User: The target is a DUF4177 domain-containing protein from Actinomycetota. Both chains are numbered sequentially.
Target sequence: MQRYTYKVVEVREKLLGGKMSGDKLEKLLNDHAEDGWQLKAITSAEVKGRVGPGGVDGLLVTFERPVQ
Starting nanobody: QVQLQESGGGLVQAGGSLRLSCAASGHTFRILVVGWFRQAPGKEREFVGAIARNLSYTSYADSVKDRFTISRDNAKNTVYLEMNNLKPEDTAVYYCAADNIFRLDMSPPELYAYWGQGTQVTVSS

Modelled complex:
Amino acid sequence: MQRYTYKVVEVREKLLGGKMSGDKLEKLLNDHAEDGWQLKAITSAEVKGRVGPGGVDGLLVTFERPVQ
Amino acid sequence: QVQLQESGGGLVQAGGSLRLSCAASGHTFRILVVGWFRQAPGKEREFVGAIARNLSYTSYADSVKDRFTISRDNAKNTVYLEMNNLKPEDTAVYYCAADNIFRLDMSPPELYAYWGQGTQVTVSS
């Protein structure tokens, strides 16, 4: 049975004027692919902000890679 | 949460064209993928195609490939389904659906949390 290891990358969208760029997301995916990580899922979520207890909009990018 | 509203359905002659719209409102940041589905009377809901919000990704069912095009206007929170060379077998209620989780195979309807009410497309011979 093939086992996988997982990596989750948190990407925050700035509340003031920022939107996640498609080019930046594609670069993130391709950079991880160079290290053998394959995209499993992208989830939109409220993620923890740097300031205060509240969250900000963001993405959770889940990668998988076979364990040898 | 997220609301979806389809528009643009109607009656069209075979060989004709029609463009459907799926307007999203509410917490639209949560939408990472929009899919189009259709259901003819007495048949199961069928995947038509999908488009991702943040990636250069579109996917189409084989039956509509090369005739249908999905595009998006993120400023208007709207996704379009452009249908060309329509055939009588394209007659169905068309639904848009959306989800906050993108996977490389978005064809299963069970993956979508939000659904529109549907718009009727009728293609006469």
């Amino acid at each position: 049975m093939q086992r996988y290891t997982y990596k989750v990358v948190e990407v925050r969208e700035k509340l003031l004027g920022g939107k996640m760029s498609g080019d930046k997301l594609e670069k993130l995916l391709n950079d991880h692919a160079e290290d053998g990580w394959q995209l499993k899922a992208i989830t939109s979520a409220e993620v923890k902000g740097r300031v205060g207890p509240g969250g900000v909009d963001g993405l959770l990018v889940t990668f998988e890679r076979p364990v040898q | 949460q997220v609301q979806l509203q389809e528009s643009g359905g109607g009656l069209v002659q075979a060989g004709g064209s029609l463009r459907l719209s799926c307007a999203a409102s509410g917490h639209t940041f949560r939408i990472l993928v929009v899919g189009w589905f259709r259901q003819a009377p007495g048949k199961e809901r069928e995947f038509v195609g999908a488009i991702a919000r943040n990636l250069s990704y579109t996917s189409y069912a084989d039956s509509v490939k090369d005739r249908f095009t999905i595009s998006r206007d993120n400023a208007k929170n709207t996704v379009y389904l452009e249908m060309n060379n329509l055939k009588p077998e394209d007659t169905a209620v068309y639904y848009c659906a959306a989800d906050n989780i993108f996977r490389l195979d978005m064809s299963p309807p069970e993956l979508y949390a939000y659904w529109g009410q549907g718009t009727q497309v009728t293609v006469s011979s």
The structures and the binding outcomes discussed here are all computed, none measured.

User: Start with F to W at position 102, in CDR3. F102 rests against the target's L39 and I42 and shares a backbone-backbone H-bond with I42. True or false: this swap strengthens predicted binding to the target.

Reply: False; predicted binding gets weaker, so the starting design remains the incumbent. W102 keeps every contact F102 had. The changes are in CDR2, where L55 trades the target's L29 for I42 and S56 loses its backbone H-bond to E26. Perhaps the larger ring is harder to accommodate here.

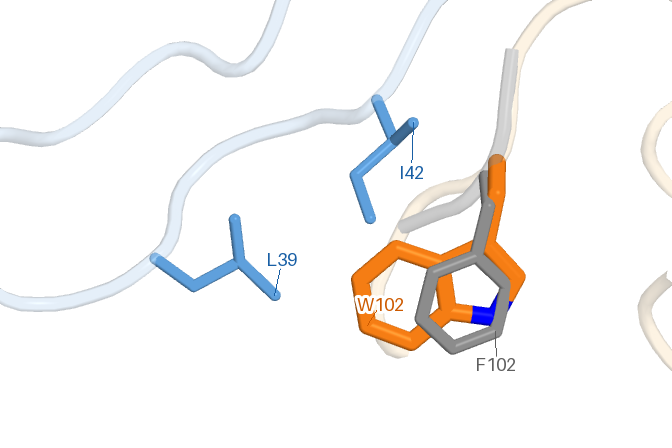
Close-up of F to W at position 102, with the old side chain gray, the new one orange and the target's L39 and I42 blue. Throughout, dashed lines are the polar contacts of just the one model drawn; the description keeps to bonds found in a majority of the models.

User: Next, a variant with four swaps: F to H at position 29 and L to D at position 32, both in CDR1, plus N to D at position 100 and F to Q at position 102 in CDR3. F29 touches the target's E13, D57 and G58. L32 sits among I42, T43, S44 and L59. N100 H-bonds to S44 through both backbone and side chain, and F102 covers L39 and I42. What's the predicted binding outcome?

Reply: A large reduction, and the incumbent stays. The model finds no reliable placement for this variant, so there are no new contacts to read. One likely contributor is D32, which would put a negative charge beside nonpolar I42 and L59, but the four swaps can't be separated.

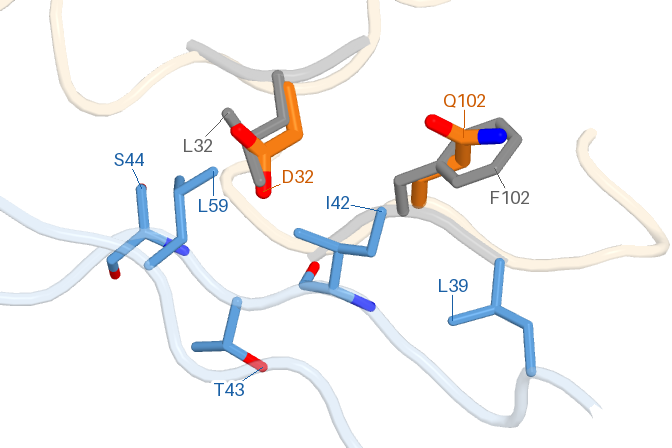
Close-up of L to D at position 32 and F to Q at position 102, laid onto the earlier design's pose, with the target's L39, I42, T43, S44 and L59.

User: Now CDR2: N to L at position 54. N54 only grazes the target's M20, G22 and L25. If we swap in this variant, is the binder expected to hold onto the target any differently?

Reply: Yes, it is predicted to hold on better, and it becomes the incumbent. L54 now rests against L25 and L59, and R30 forms a salt bridge with D57. There are losses too: F29's contact with G58, and the backbone H-bonds from R30 to S44 and from S56 to E26. A nonpolar side chain probably suits L25 and L59 better than asparagine's polar one.

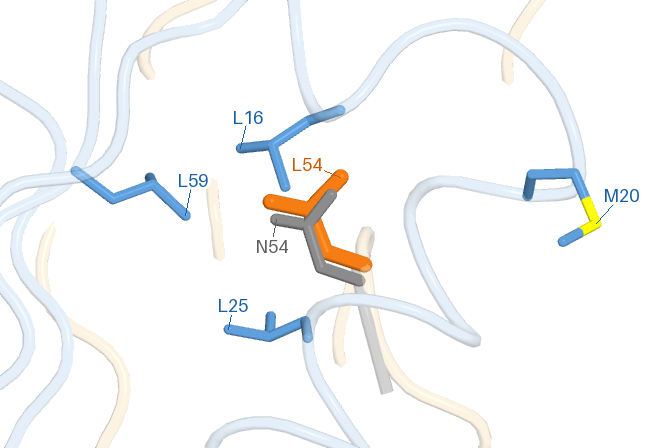
Close-up of N to L at position 54, with the target's L16, M20, L25 and L59.

User: On that new incumbent, take F to Y at position 29, R to L at position 30, S to R at position 56 and F to V at position 102. F29 now touches the target's D57, R30 contacts S44 and pairs with D57, S56 grazes E26, and F102 still covers L39 and I42. Is the set harmful or helpful to the modelled complex?

Reply: Harmful, by a wide margin in the predictions; the incumbent holds. No trustworthy pose emerges, so the new contacts are unknown. R30L removes the positive charge that paired with D57, which may matter, but nothing here isolates it from the other three swaps.

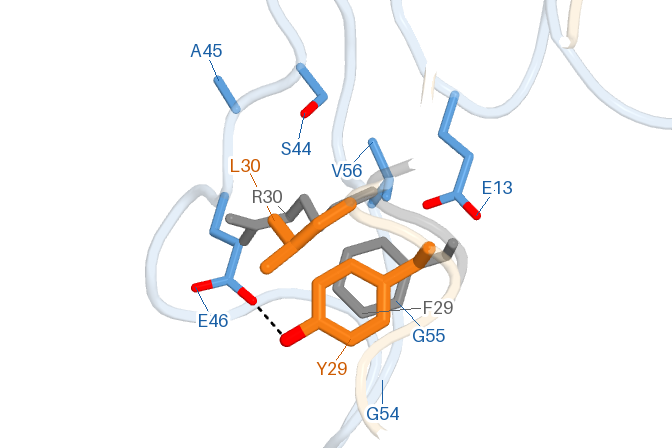
Close-up of F to Y at position 29 and R to L at position 30, near the target's E13, S44, A45, E46, G54, G55 and V56.

User: Back to a single swap: L to P at position 54. L54 sits against the target's L25 and L59. True or false: it strengthens predicted binding.

Reply: False; binding is predicted to get much weaker, and the incumbent is unchanged. P54 just grazes L25 and I42. Nearby, L55 loses L29 and F102 loses L39, while R30 picks up A45. Proline is nonpolar too, but smaller than leucine, so it probably covers less of this patch.

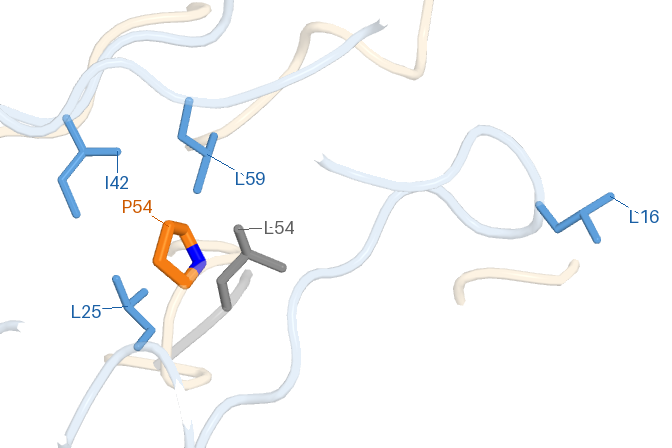
Close-up of L to P at position 54, with the target's L16, L25, I42 and L59.

User: Then four together: F to K at position 29, I to H at position 101, F to M at position 102 and L to I at position 104. F29 touches the target's D57, I101 sits on T43, F102 covers L39 and I42, and L104 grazes L39. What's the predicted outcome?

Reply: A large reduction; the incumbent stays. Some contacts look fine: H101 H-bonds to T43, I104 settles on L39, and R30 gains A45 and a backbone H-bond to S44. M102 keeps I42 and its backbone H-bond but loses L39. K29 drops D57 and only grazes E13, while R103 lies near K40, a like charge. Losing two aromatic side chains may be part of the cost, though the group hides which swap matters most.

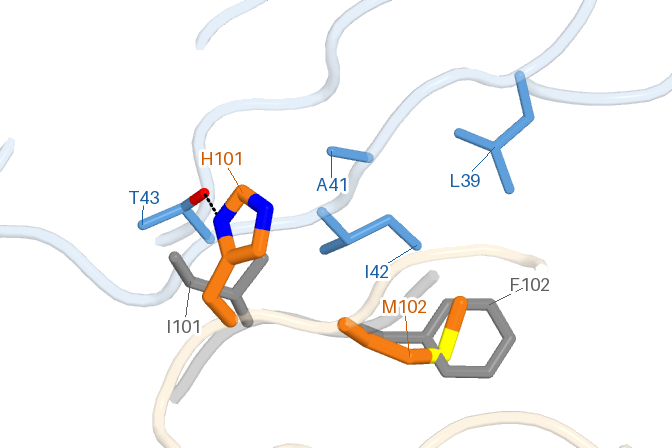
Close-up of I to H at position 101 and F to M at position 102, with the target's L39, A41, I42 and T43.

User: Another set: F to Y at position 29, L to G at position 54, S to G at position 56 and L to I at position 104. In the incumbent, F29 meets the target's D57, L54 meets L25 and L59, S56 grazes E26 and L104 grazes L39. Does the binder hold on any differently in the predictions?

Reply: Yes, it loses hold badly, and the incumbent is kept. The modelled complex is too uncertain to give contacts. L54G removes the whole side chain that covered L25 and L59, a plausible contributor, but one of four changes.

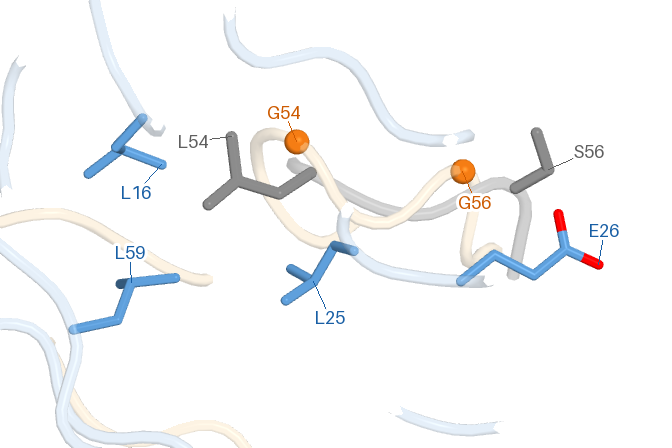
Close-up of L to G at position 54 and S to G at position 56, with the target's L16, L25, E26 and L59.

User: Consider F to R at position 29 alone. F29 rests against the target's D57. Is the swap harmful or helpful to the predicted complex?

Reply: Neither; it comes out roughly neutral, so the incumbent isn't replaced. R29 still touches D57 and adds a salt bridge to it. R53 also pairs with E13, and R30 reaches A45. The new charge pairing with D57 probably makes up for the lost aromatic ring.

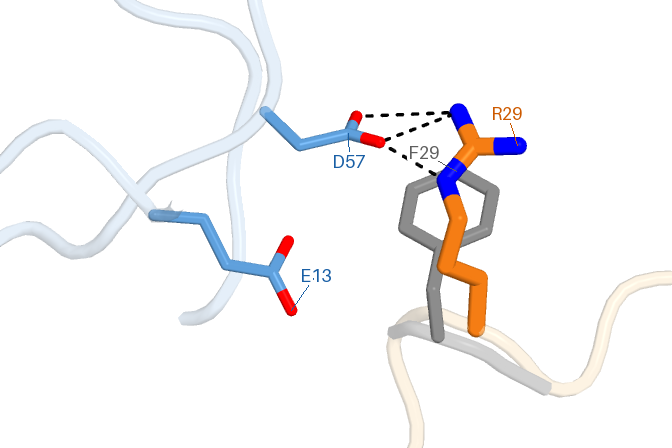
Close-up of F to R at position 29, with the target's E13 and D57.

User: Position 54 again, this time L to Q. L54 covers the target's L25 and L59. True or false: the swap strengthens predicted binding.

Reply: False; binding is predicted to weaken, and L54 stays in the incumbent. Q54 makes only loose contact with M20, G22, L25 and L59. F29 regains G58, and R30 and N100 gain backbone H-bonds to S44, but R30's salt bridge with D57 disappears. Glutamine's polar end is likely a poor match for the nonpolar L25 and L59.

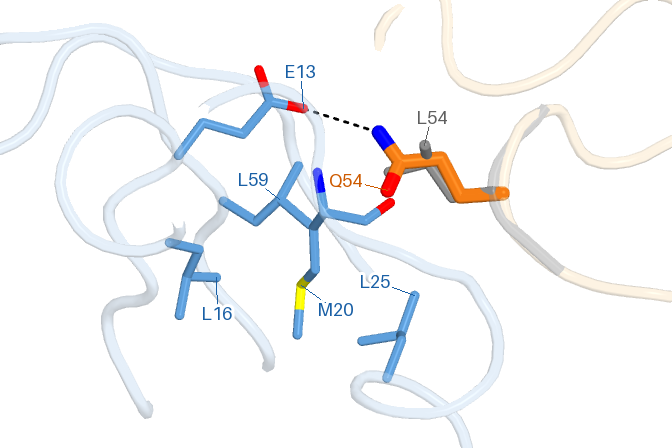
Close-up of L to Q at position 54, with the target's E13, L16, M20, L25 and L59.

User: Now L to T at position 55, S to K at position 56, F to Y at position 102 and R to Y at position 103. L55 sits on the target's L25 and L29, S56 grazes E26, F102 covers L39 and I42, and R103 grazes K40 and A41. What's the predicted outcome?

Reply: A large reduction, leaving the incumbent in place. The model can't settle on a pose, so the replacements' contacts can't be described. L55T puts a smaller, more polar side chain opposite two leucines, which may hurt, but this variant can't show how much.

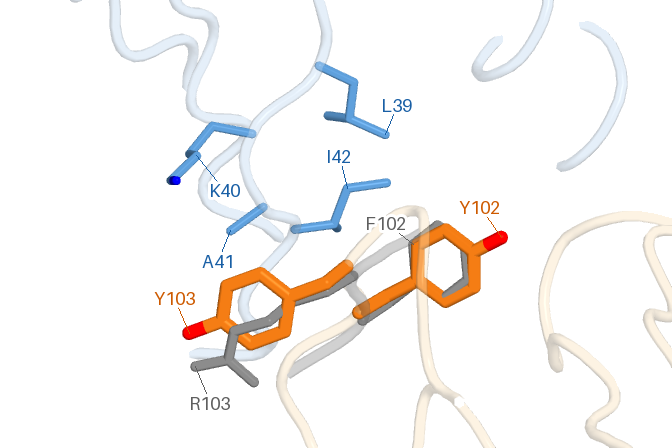
Close-up of F to Y at position 102 and R to Y at position 103, with the target's L39, K40, A41 and I42.

User: Next come F to E at position 29, R to V at position 30, S to R at position 56 and F to V at position 102. F29 touches the target's D57, R30 contacts S44 and pairs with D57, S56 grazes E26, and F102 covers L39 and I42. Does the binder hold on differently in the model?

Reply: Yes, it is predicted to lose hold by a large margin; the incumbent stands. R56 forms salt bridges with D23 and E26, yet they don't rescue the variant. E29 moves to G55 and V56. V30 touches V56 and keeps a backbone H-bond to S44, but can't pair with D57. V102 keeps I42 and its backbone H-bond while losing L39. Losing the arginine's charge is a likely part of the problem, not a proven one.

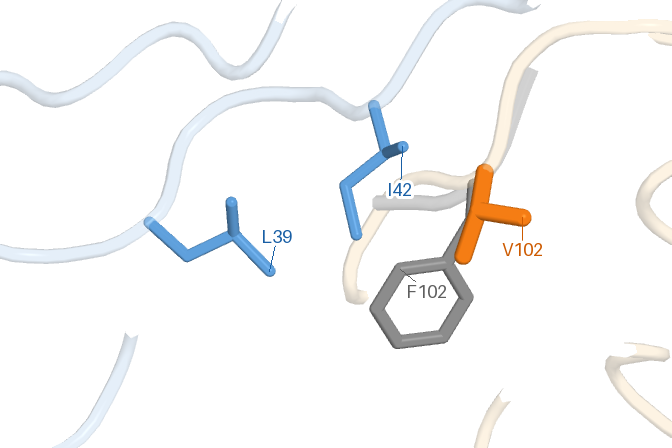
Close-up of F to V at position 102, with the target's L39 and I42.

User: Four CDR3 swaps: D to S at position 99, N to K at position 100, R to V at position 103 and L to W at position 104. D99 has no steady target contact. N100 H-bonds to the target's S44 through backbone and side chain, R103 grazes K40 and A41, and L104 grazes L39. Is the set harmful or helpful to the predicted complex?

Reply: Helpful; it is predicted to bind better and becomes the incumbent, carrying all four swaps plus L54. W104 rests on L39 and its side chain H-bonds to L39's backbone. K100 holds S44 through backbone H-bonds alone. S99 still has no steady contact, and V103 grazes the same residues as before. Elsewhere, H27 gains an H-bond to D57 and R30 a backbone H-bond to S44, while L55 loses L29 and I101 loses T43. Tryptophan's large aromatic side chain probably helps cover L39, but the gain belongs to the group.

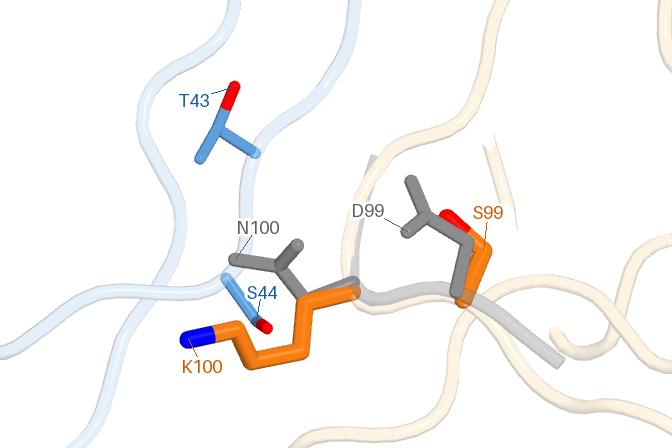
Close-up of D to S at position 99 and N to K at position 100, with the target's T43 and S44.

User: On this incumbent, try L to Y at position 32. L32 sits among the target's I42, T43, S44 and L59. True or false: it strengthens predicted binding.

Reply: False; binding is predicted to get much weaker, and the incumbent keeps L32. Y32 only grazes S44. The H-bond from H27 to D57 and K100's separate backbone H-bond to S44 also go. Tyrosine is bulkier and more polar than leucine, so it likely fits this spot poorly.

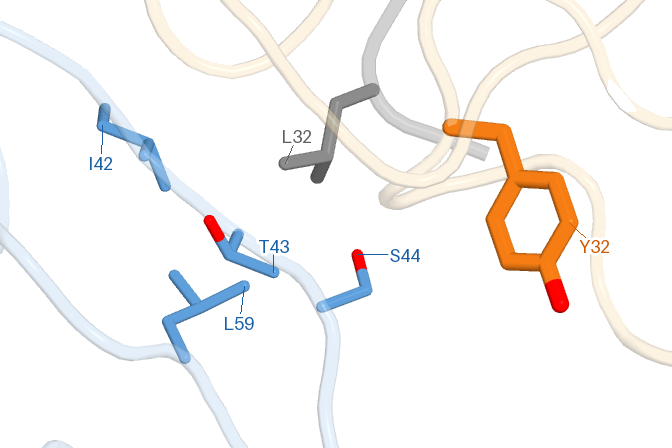
Close-up of L to Y at position 32, with the target's I42, T43, S44 and L59.

User: What about L to M at position 55? L55 now rests on the target's L25. What's the predicted outcome?

Reply: No meaningful shift, so L55 is retained. M55 touches L29 instead of L25. Both side chains are nonpolar and similar in size, which probably explains the tie.

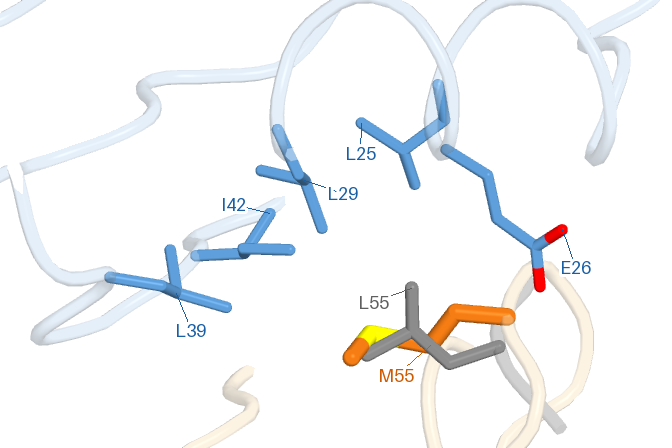
Close-up of L to M at position 55, with the target's L25, E26, L29, L39 and I42.

User: And next door, S to T at position 56? S56 grazes the target's E26. If we swap it in, does the predicted hold change?

Reply: Not really; it is predicted to be about the same, and the incumbent keeps S56. T56 grazes E26 just as lightly. Threonine is only slightly larger and also carries a hydroxyl, so little change is unsurprising.

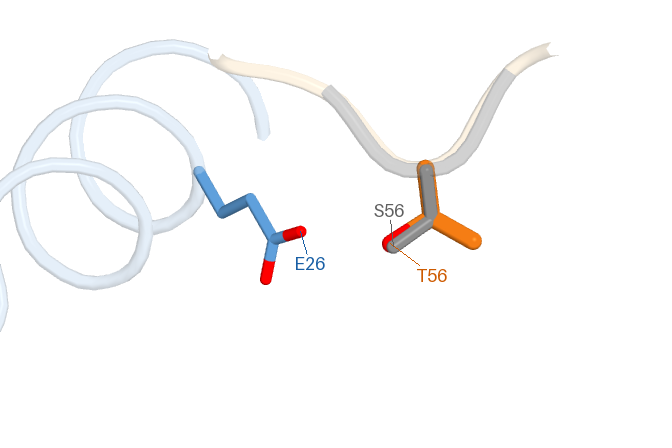
Close-up of S to T at position 56, with the target's E26.

User: Take F to R at position 29, R to A at position 30, L to Q at position 32 and F to Y at position 102. F29 touches the target's E13, D57 and G58. R30 pairs with D57 and makes a backbone H-bond to S44. L32 sits among I42, T43, S44 and L59, and F102 covers L39 and I42. Is this harmful or helpful to the modelled complex?

Reply: Harmful, with a large predicted loss; the incumbent stays. There is no dependable pose to inspect. F29R was neutral by itself in the earlier incumbent, so the other swaps, or the combination, are likelier culprits. L32Q, for one, sets a polar side chain near I42 and L59.

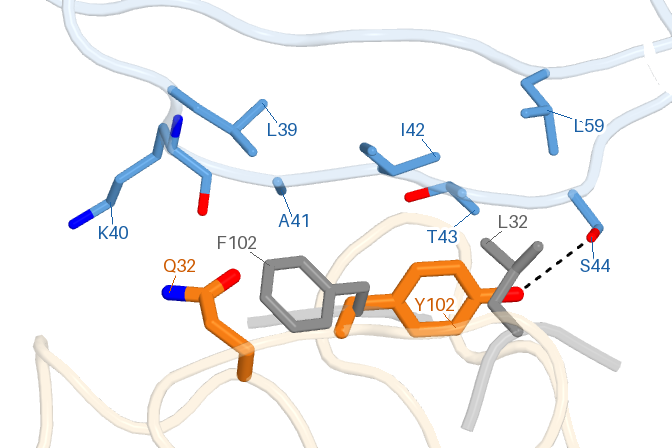
Close-up of L to Q at position 32 and F to Y at position 102, with the target's L39, K40, A41, I42, T43, S44 and L59.

User: Now L to T at position 55 by itself. L55 rests on the target's L25. True or false: it strengthens predicted binding.

Reply: False; binding is predicted to weaken, so L55 stays. T55 has no steady contact with the target. Threonine is smaller and more polar, and probably can't replace leucine's nonpolar contact with L25.

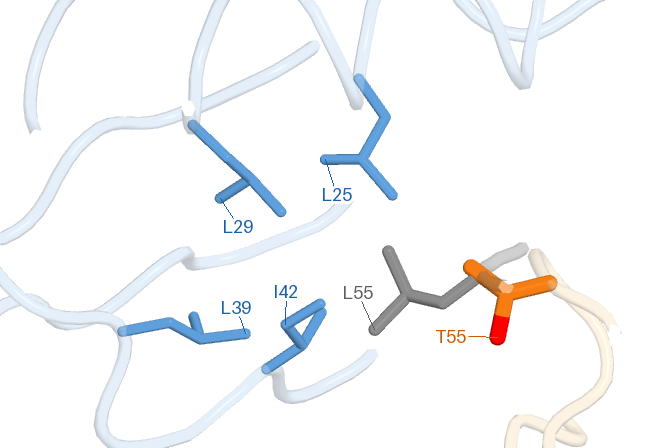
Close-up of L to T at position 55, with the target's L25, L29, L39 and I42.

User: Try L to R at position 54, L to F at position 55, S to G at position 56 and V to P at position 103. L54 covers the target's L25 and L59, L55 rests on L25, S56 grazes E26, and V103 grazes K40 and A41. What's the predicted outcome?

Reply: A large reduction, and the incumbent is unchanged. The model gives no pose firm enough to read contacts from. L54R would place a positive charge against nonpolar L25 and L59, a reasonable suspect, though the four swaps share the blame.

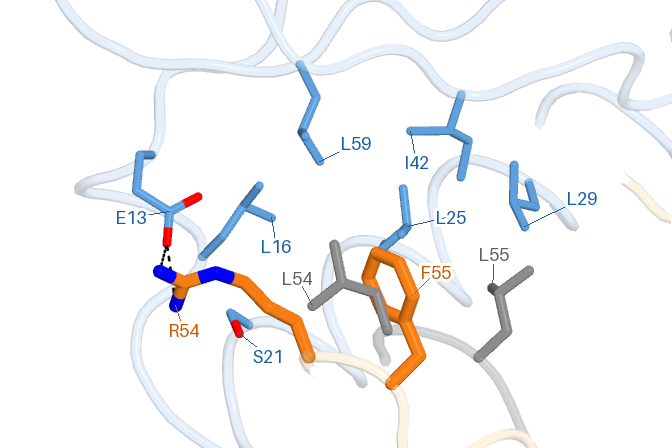
Close-up of L to R at position 54 and L to F at position 55, with the target's E13, L16, S21, L25, L29, I42 and L59.

User: Which design is the overall best, then?

Reply: The incumbent, which is the starting nanobody with N54L, D99S, N100K, R103V and L104W. It is predicted to bind far better than the start, with moderate confidence in the modelled interface.
Final sequence: QVQLQESGGGLVQAGGSLRLSCAASGHTFRILVVGWFRQAPGKEREFVGAIARLLSYTSYADSVKDRFTISRDNAKNTVYLEMNNLKPEDTAVYYCAASKIFVWDMSPPELYAYWGQGTQVTVSS

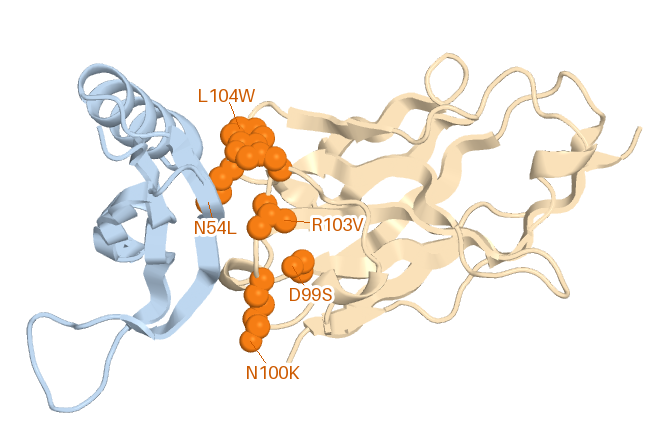
The whole final complex, with the target pale blue, the binder pale orange and the side chains that differ from the start shown as orange spheres.

User: So what does this target want from a binder?

Reply: The predictions favor nonpolar side chains over its nonpolar patch. At position 54, leucine beats N, Q and P in direct comparisons, facing the target's L25 and L59. Position 55 accepts L or M near L25 and L29, but T weakens it. Position 32 favors leucine among I42, T43, S44 and L59; Y alone is very costly, and D and Q appear only in failed groups.

In CDR3, F102 is the safest choice against L39 and I42. W alone is worse, while Q, V, M and Y were tried only in groups that did badly. W104 over L39 and K100, with its backbone H-bonds to S44, arrived together in a successful group, so their separate value is unknown.

Near D57, keep R30's positive charge: every variant replacing it does far worse, though always alongside other swaps. Position 29 takes F or R about equally; H, Y, K and E have no isolated test. Position 56 tolerates S or T, with little contact at stake.

What to avoid, as far as the predictions go, is a small or polar side chain at 54 or 55, a bulkier ring at 32 or 102, and several changes at once to contact residues that already work.